Researcher: The target is an AA1-like domain-containing protein from Aspergillus: MHFTLLAIPFLALTASATSQFEREILKPRNWDLRLLTPRPSNCNPNVSNIDISVFHRSGLHGRNCSALDSSLYNTTTVGSISWKSPVTTYDLCVYEEGDCGGEPVEVVRGGWEVCYPFTGWKGWKVVVGGSEC

The starting minibinder is: MEELRRLIEEDPEFYRAFEEVYEEFKPFLYDDEDAEERAWLILQRRADEAKAAGDEATYRFYKELQDLQGVELRRLMREIFQ

Modeller: All structures and changes in binding discussed here are predictions, not measurements.

Researcher: Should K63R go into the affinity-maturation round?

Modeller: Yes, it is predicted to boost binding, and it becomes the current lead. In binder helix 4, lysine rests against target I50 and hydrogen-bonds to its backbone. Arginine keeps those contacts and also reaches the backbone of target S53, probably because its broad guanidinium group can bridge separate carbonyls.

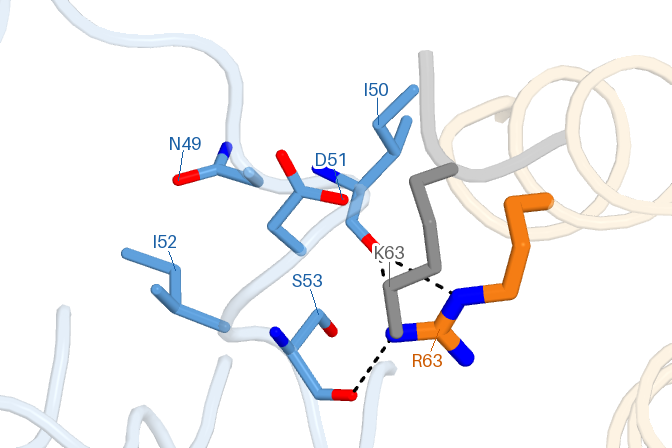
K63R beside target I50 and S53, with the old side chain gray, the new one orange and target residues blue. Throughout, dashed lines are the polar contacts of just the one model drawn; a bond that most other predictions lack is treated as absent in the text.

Researcher: Would Y30W be a step backward?

Modeller: Yes, predicted binding worsens. This binder loop tyrosine lies against target F21, whereas tryptophan finds no lasting partner. The binder shifts, and its V71 leaves target L26 and R29. The larger ring seems to fit poorly in this background.

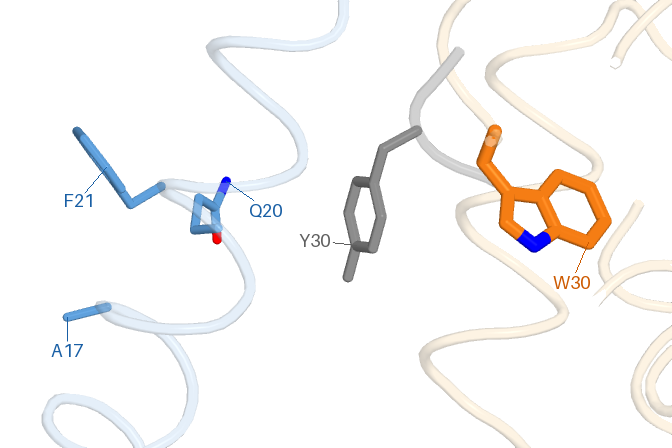
Y30W with target A17, Q20 and F21.

Researcher: Say what Y30K, E33W and E36Q do to the interaction.

Modeller: They are expected to loosen it greatly. Beforehand, binder Y30 meets target F21, while in helix 3, E33 grazes target R63 and E36 hydrogen-bonds to target S58. The candidate cannot be placed reliably, so its new contacts are unknown.

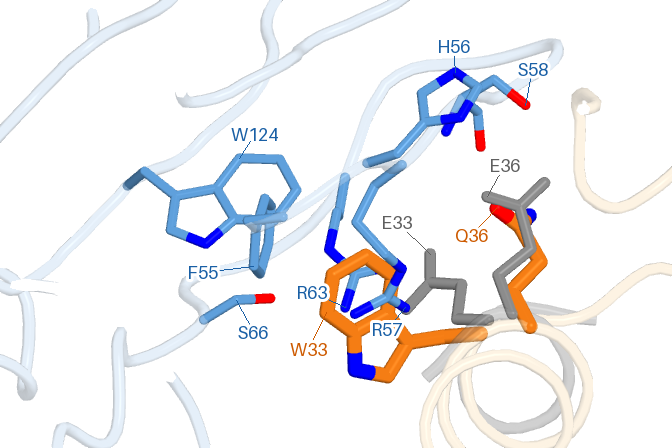
E33W and E36Q overlaid on the earlier pose, near target R57, S58 and R63.

Researcher: Does the candidate with R63Q, Q69M and R78Q lose affinity?

Modeller: Yes, the computed loss is large, and its placement is uncertain. Binder R63 had bonded to the target backbone, and loop residue Q69 to target D32; R78 in helix 5 had no stable contact. Methionine cannot replace glutamine as a hydrogen-bond donor, which may contribute.

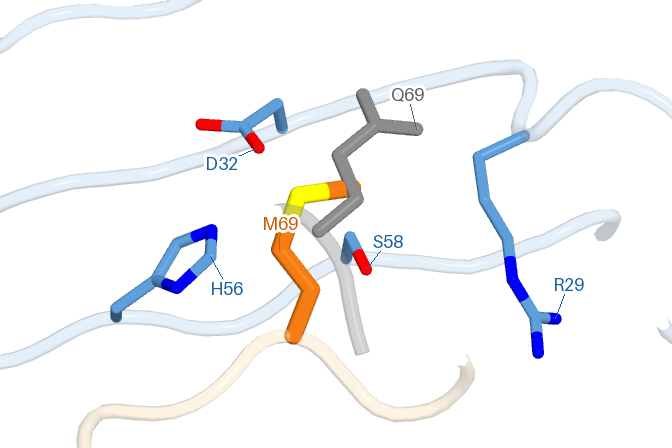
Q69M with target R29, D32 and S58.

Researcher: What does E64D do to affinity?

Modeller: It sharply reduces predicted affinity. The helix 4 glutamate leans on target I50, but aspartate hardly reaches it, and the binder shifts. Since the charge is unchanged, length probably matters.

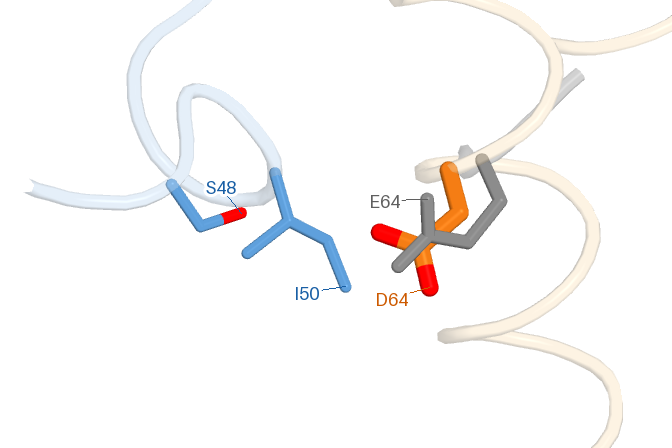
E64D beside target S48 and I50.

Researcher: Should E37W, R74G and Q82N go forward?

Modeller: No, they are predicted to undermine binding severely, leaving no dependable pose. In the current lead, E37 in helix 3 contacts target R57 and hydrogen-bonds to target Y73, R74 sits near the like-charged target R29, and terminal Q82 has no regular partner. Tryptophan might crowd the interface, or glycine destabilize helix 5.

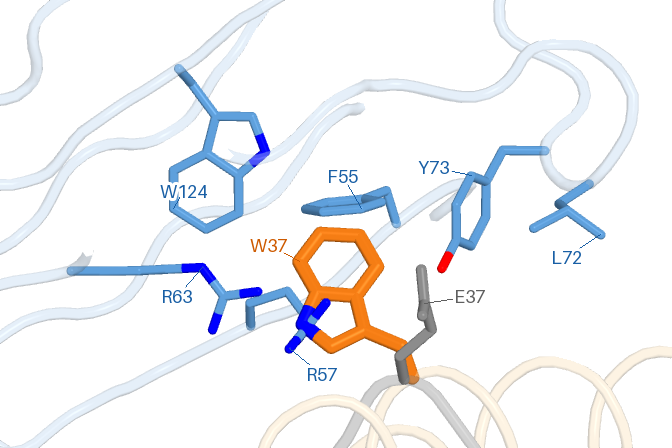
E37W overlaid on the earlier pose, near target R57 and Y73.

Researcher: Would E79L set the binder back?

Modeller: Yes, modelled binding is far worse. Neither residue at this helix 5 position steadily touches the target. Yet the binder moves, losing Y30's contact with target F21 and E36's hydrogen bonds to target S58. Local contacts don't explain why.

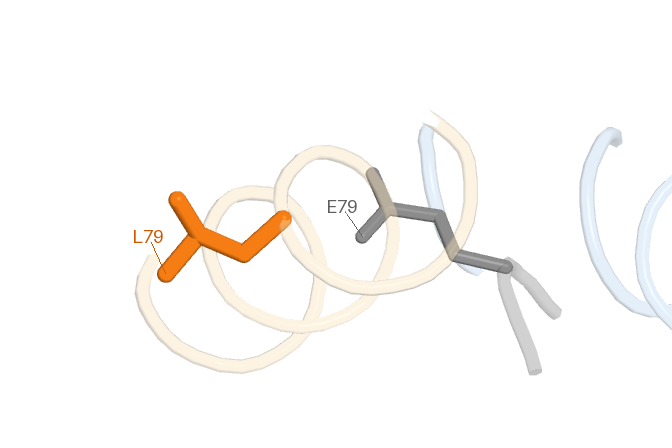
E79L with the old binder overlaid on the new pose and no target residue close enough to draw.

Researcher: Say what E9D, D67S and R78K do to the interaction.

Modeller: They loosen it in the prediction. In binder helix 4, S67 keeps the backbone hydrogen bond to target R34, but loses aspartate's salt bridge to it and the packing against target I50. That is a plausible cause, though not isolated. Binder position 9 stays out of contact, and K78 only brushes target E22 and L26.

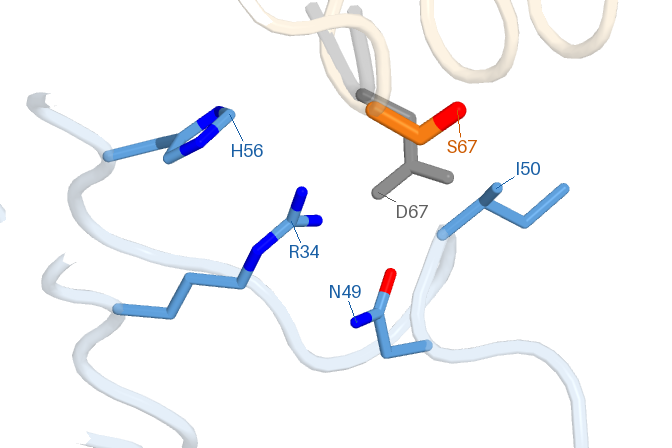
D67S with target R34, N49 and I50.

Researcher: Does the G70T candidate lose affinity?

Modeller: No, it gains predicted affinity and becomes the current lead. Both residues merely skim target S58, so contacts don't account for the gain. Replacing a flexible glycine may steady the start of binder helix 5.

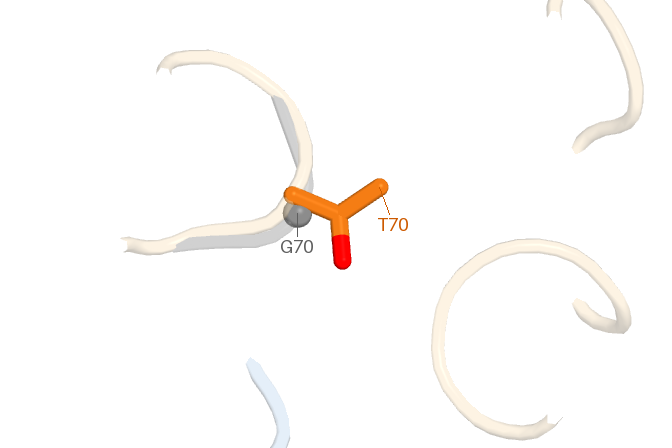
G70T, with no target residue close enough to draw.

Researcher: What happens to affinity with R63A?

Modeller: It is predicted to fall steeply, and no trustworthy pose emerges. Alanine cannot supply arginine's side-chain hydrogen bonds to the backbone of target I50 and S53. This single mutation suggests that the position needs a long donor.

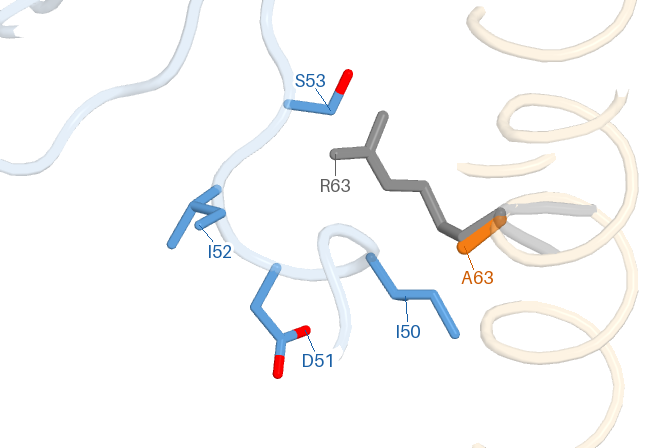
R63A overlaid on the earlier pose, beside target I50 and S53.

Researcher: Does R78I belong in the maturation round?

Modeller: Yes, it is expected to boost binding and is carried forward. In the current lead, this helix 5 arginine lies against target L26, which isoleucine only grazes. A nonpolar residue may suit that neighbour, but the contacts show no clear reason for the gain.

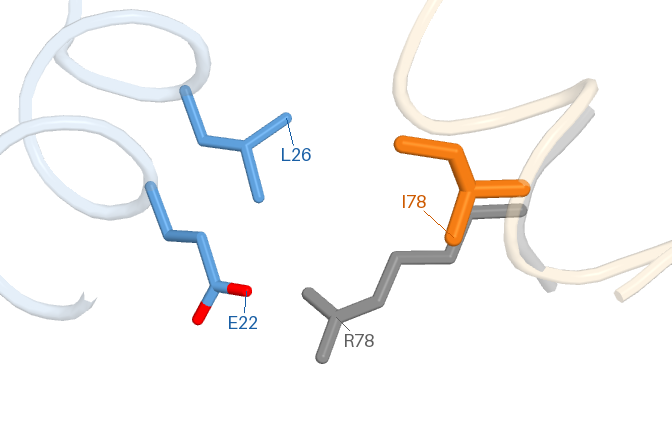
R78I near target E22 and L26.

Researcher: Would L68A be a step backward?

Modeller: No, in the prediction it is more like standing still, and leucine stays. This binder loop residue makes a backbone hydrogen bond to target H56, whereas alanine has only marginal contact there. The leucine side chain appears to contribute little.

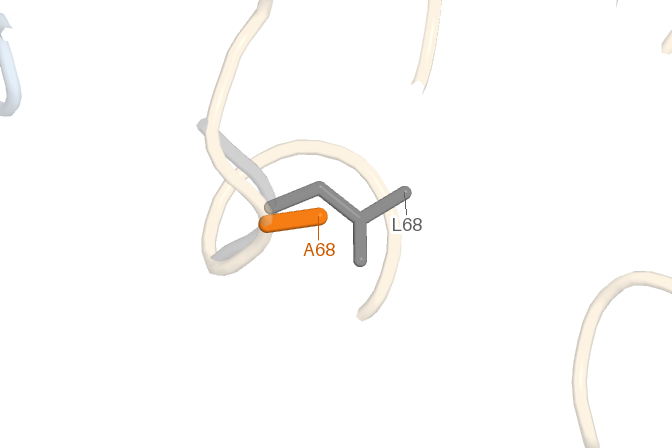
L68A, with no target residue near enough to show.

Researcher: Say what D67Y does to the interaction.

Modeller: It greatly loosens the modelled interaction, with no reliable placement. Binder D67 forms a salt bridge and backbone hydrogen bond with target R34, and also bonds to target N49. Tyrosine removes the charge and adds bulk, and either could hurt.

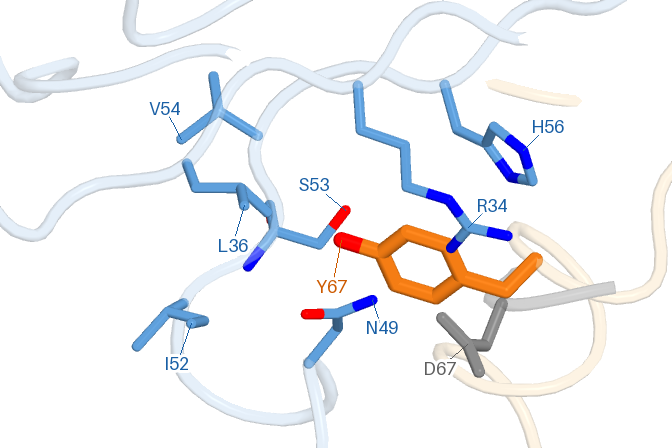
D67Y overlaid on the earlier pose, near target R34 and N49.

Researcher: Do R60W, E64V and Q69M cost affinity?

Modeller: Yes, the predicted loss is large. In binder helix 4, W60 packs against target I50 and D51, which arginine scarcely reached. However, V64 nearly lets go of target I50, and M69 keeps target R29 but loses S58 and the hydrogen bond to D32. Those losses may outweigh the added packing.

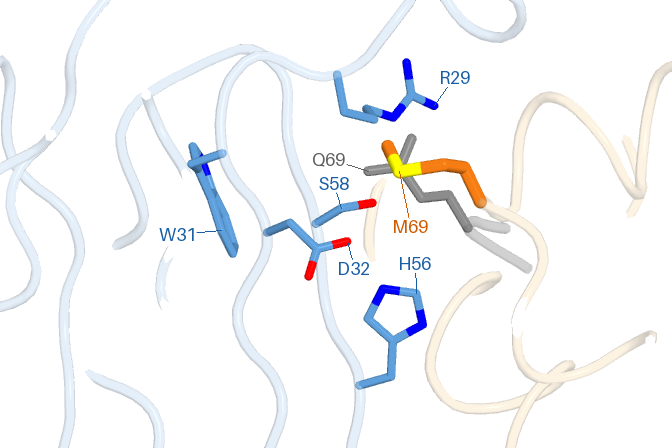
Q69M among target R29, D32 and S58.

Researcher: What do Y30W, T58I and R74K do to affinity?

Modeller: They raise computed affinity, and all enter the current lead. Binder W30 spans target I25 and L26, where tyrosine now met only I25. K74 keeps arginine's packing on that pair and gives up a hydrogen bond to the I25 backbone, but avoids the close like charge of target R29. Binder D32 gains a salt bridge to R29 and contact with I25. Position 58 in binder helix 4 has no steady contact either way. This candidate alone cannot apportion the credit.

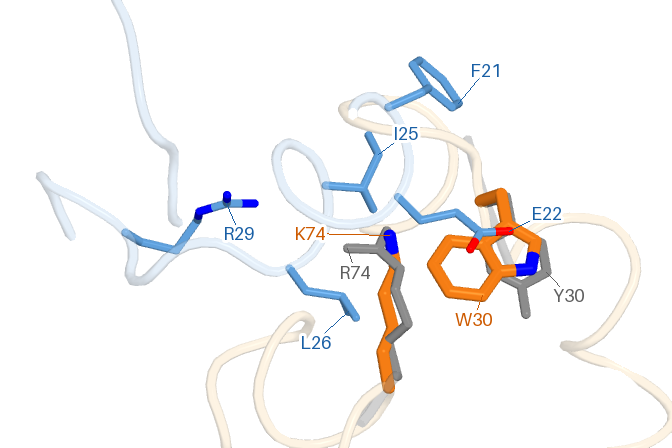
Y30W and R74K with target I25, L26 and R29.

Researcher: Should E37D, Q66F and Q69R be taken into maturation?

Modeller: No, they badly undermine predicted binding. Binder D37 forms salt bridges with target R57 and R63, where glutamate made little contact. In helix 4, F66 keeps the backbone bond to target H56 and adds packing along S53 to H56. But R69 loses glutamine's contacts with target R29, D32 and S58, and the binder shifts. Repulsion from R29 or crowding by phenylalanine could be responsible.

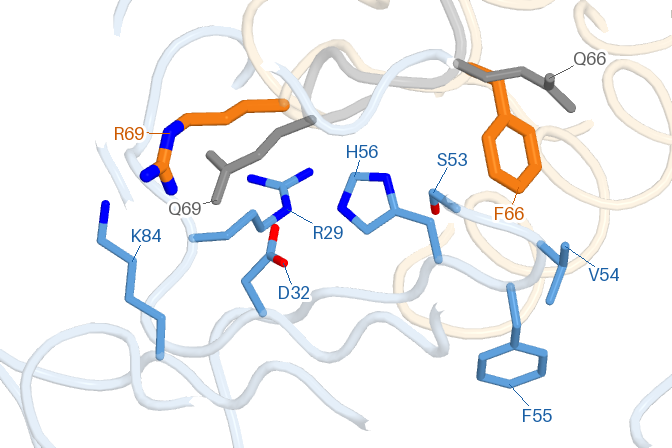
Q66F and Q69R with target R29, D32 and S53 to H56.

Researcher: Would E37G, E64D and D67S be a step backward?

Modeller: Yes, expected binding worsens greatly, and the pose is unresolved. Binder E37 touched the target only lightly, but E64 rested on target I50 and D67 paired with target R34. E64D was already unfavourable alone, so it may contribute here.

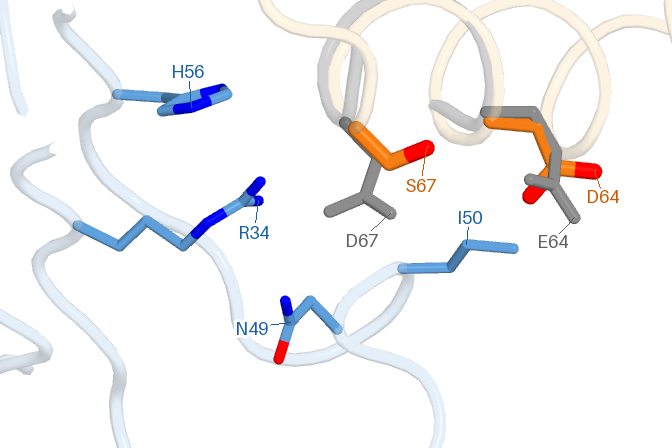
D67S and E64D overlaid on the earlier pose, near target R34 and I50.

Researcher: Say what W30Y does to the interaction.

Modeller: It is predicted to loosen it greatly, so tryptophan stays. Tyrosine holds target I25 but loses L26, as does binder K74. Binder D32 also parts from target I25 and R29. Tryptophan seems to support this whole cluster, although it hurt in an earlier background, so its value apparently depends on the surrounding sequence.

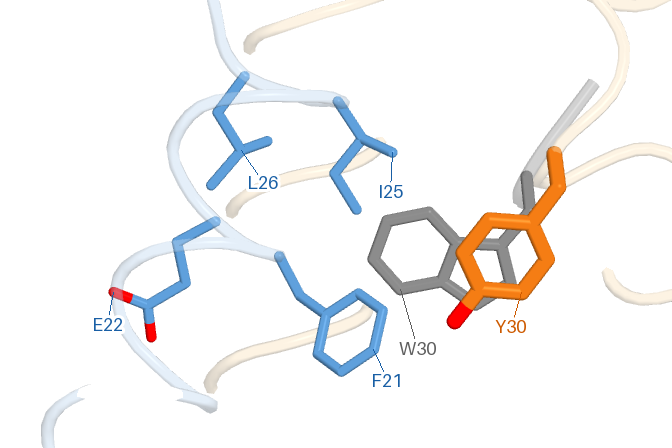
W30Y beside target I25 and L26.

Researcher: Which design is best overall?

Modeller: The one carrying Y30W, T58I, K63R, G70T, R74K and R78I, predicted to bind far better than the start, with a confidently modelled interface: MEELRRLIEEDPEFYRAFEEVYEEFKPFLWDDEDAEERAWLILQRRADEAKAAGDEAIYRFYRELQDLQTVELKRLMIEIFQ

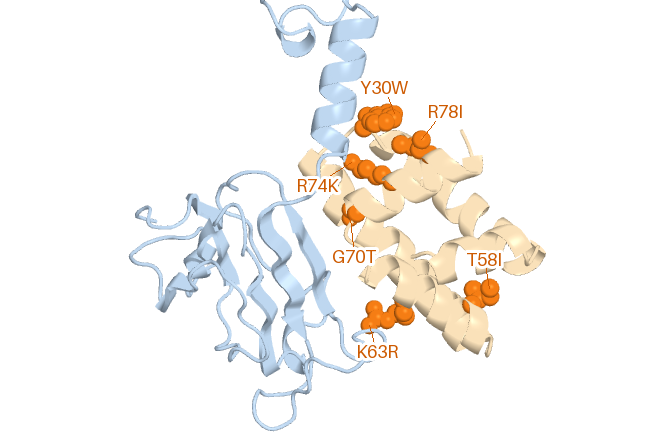
The final complex, with the target pale blue, the binder pale orange and side chains that differ from the start as orange spheres.

Researcher: What does this target want from a binder?

Modeller: The predictions favor arginine at binder position 63 for the backbone of target I50 and S53, glutamate's reach at 64 for target I50, and aspartate at 67 for target R34. Glutamine at 69 seems suited to target D32, though it is never changed alone. Target I25 and L26 take nonpolar packing from binder W30, V71, I78 and the stem of K74, with tryptophan favored only in the later background.

Binder W40 covers target S53 to H56 and Y73, and binder E36 hydrogen-bonds to target S58, but no candidate isolates their contributions. The predictions argue against shortening binder residues 63 or 64, removing the charge at 67, or trading established polar contacts for extra bulk. Even a position without a steady contact, such as binder E79, may not be free to change.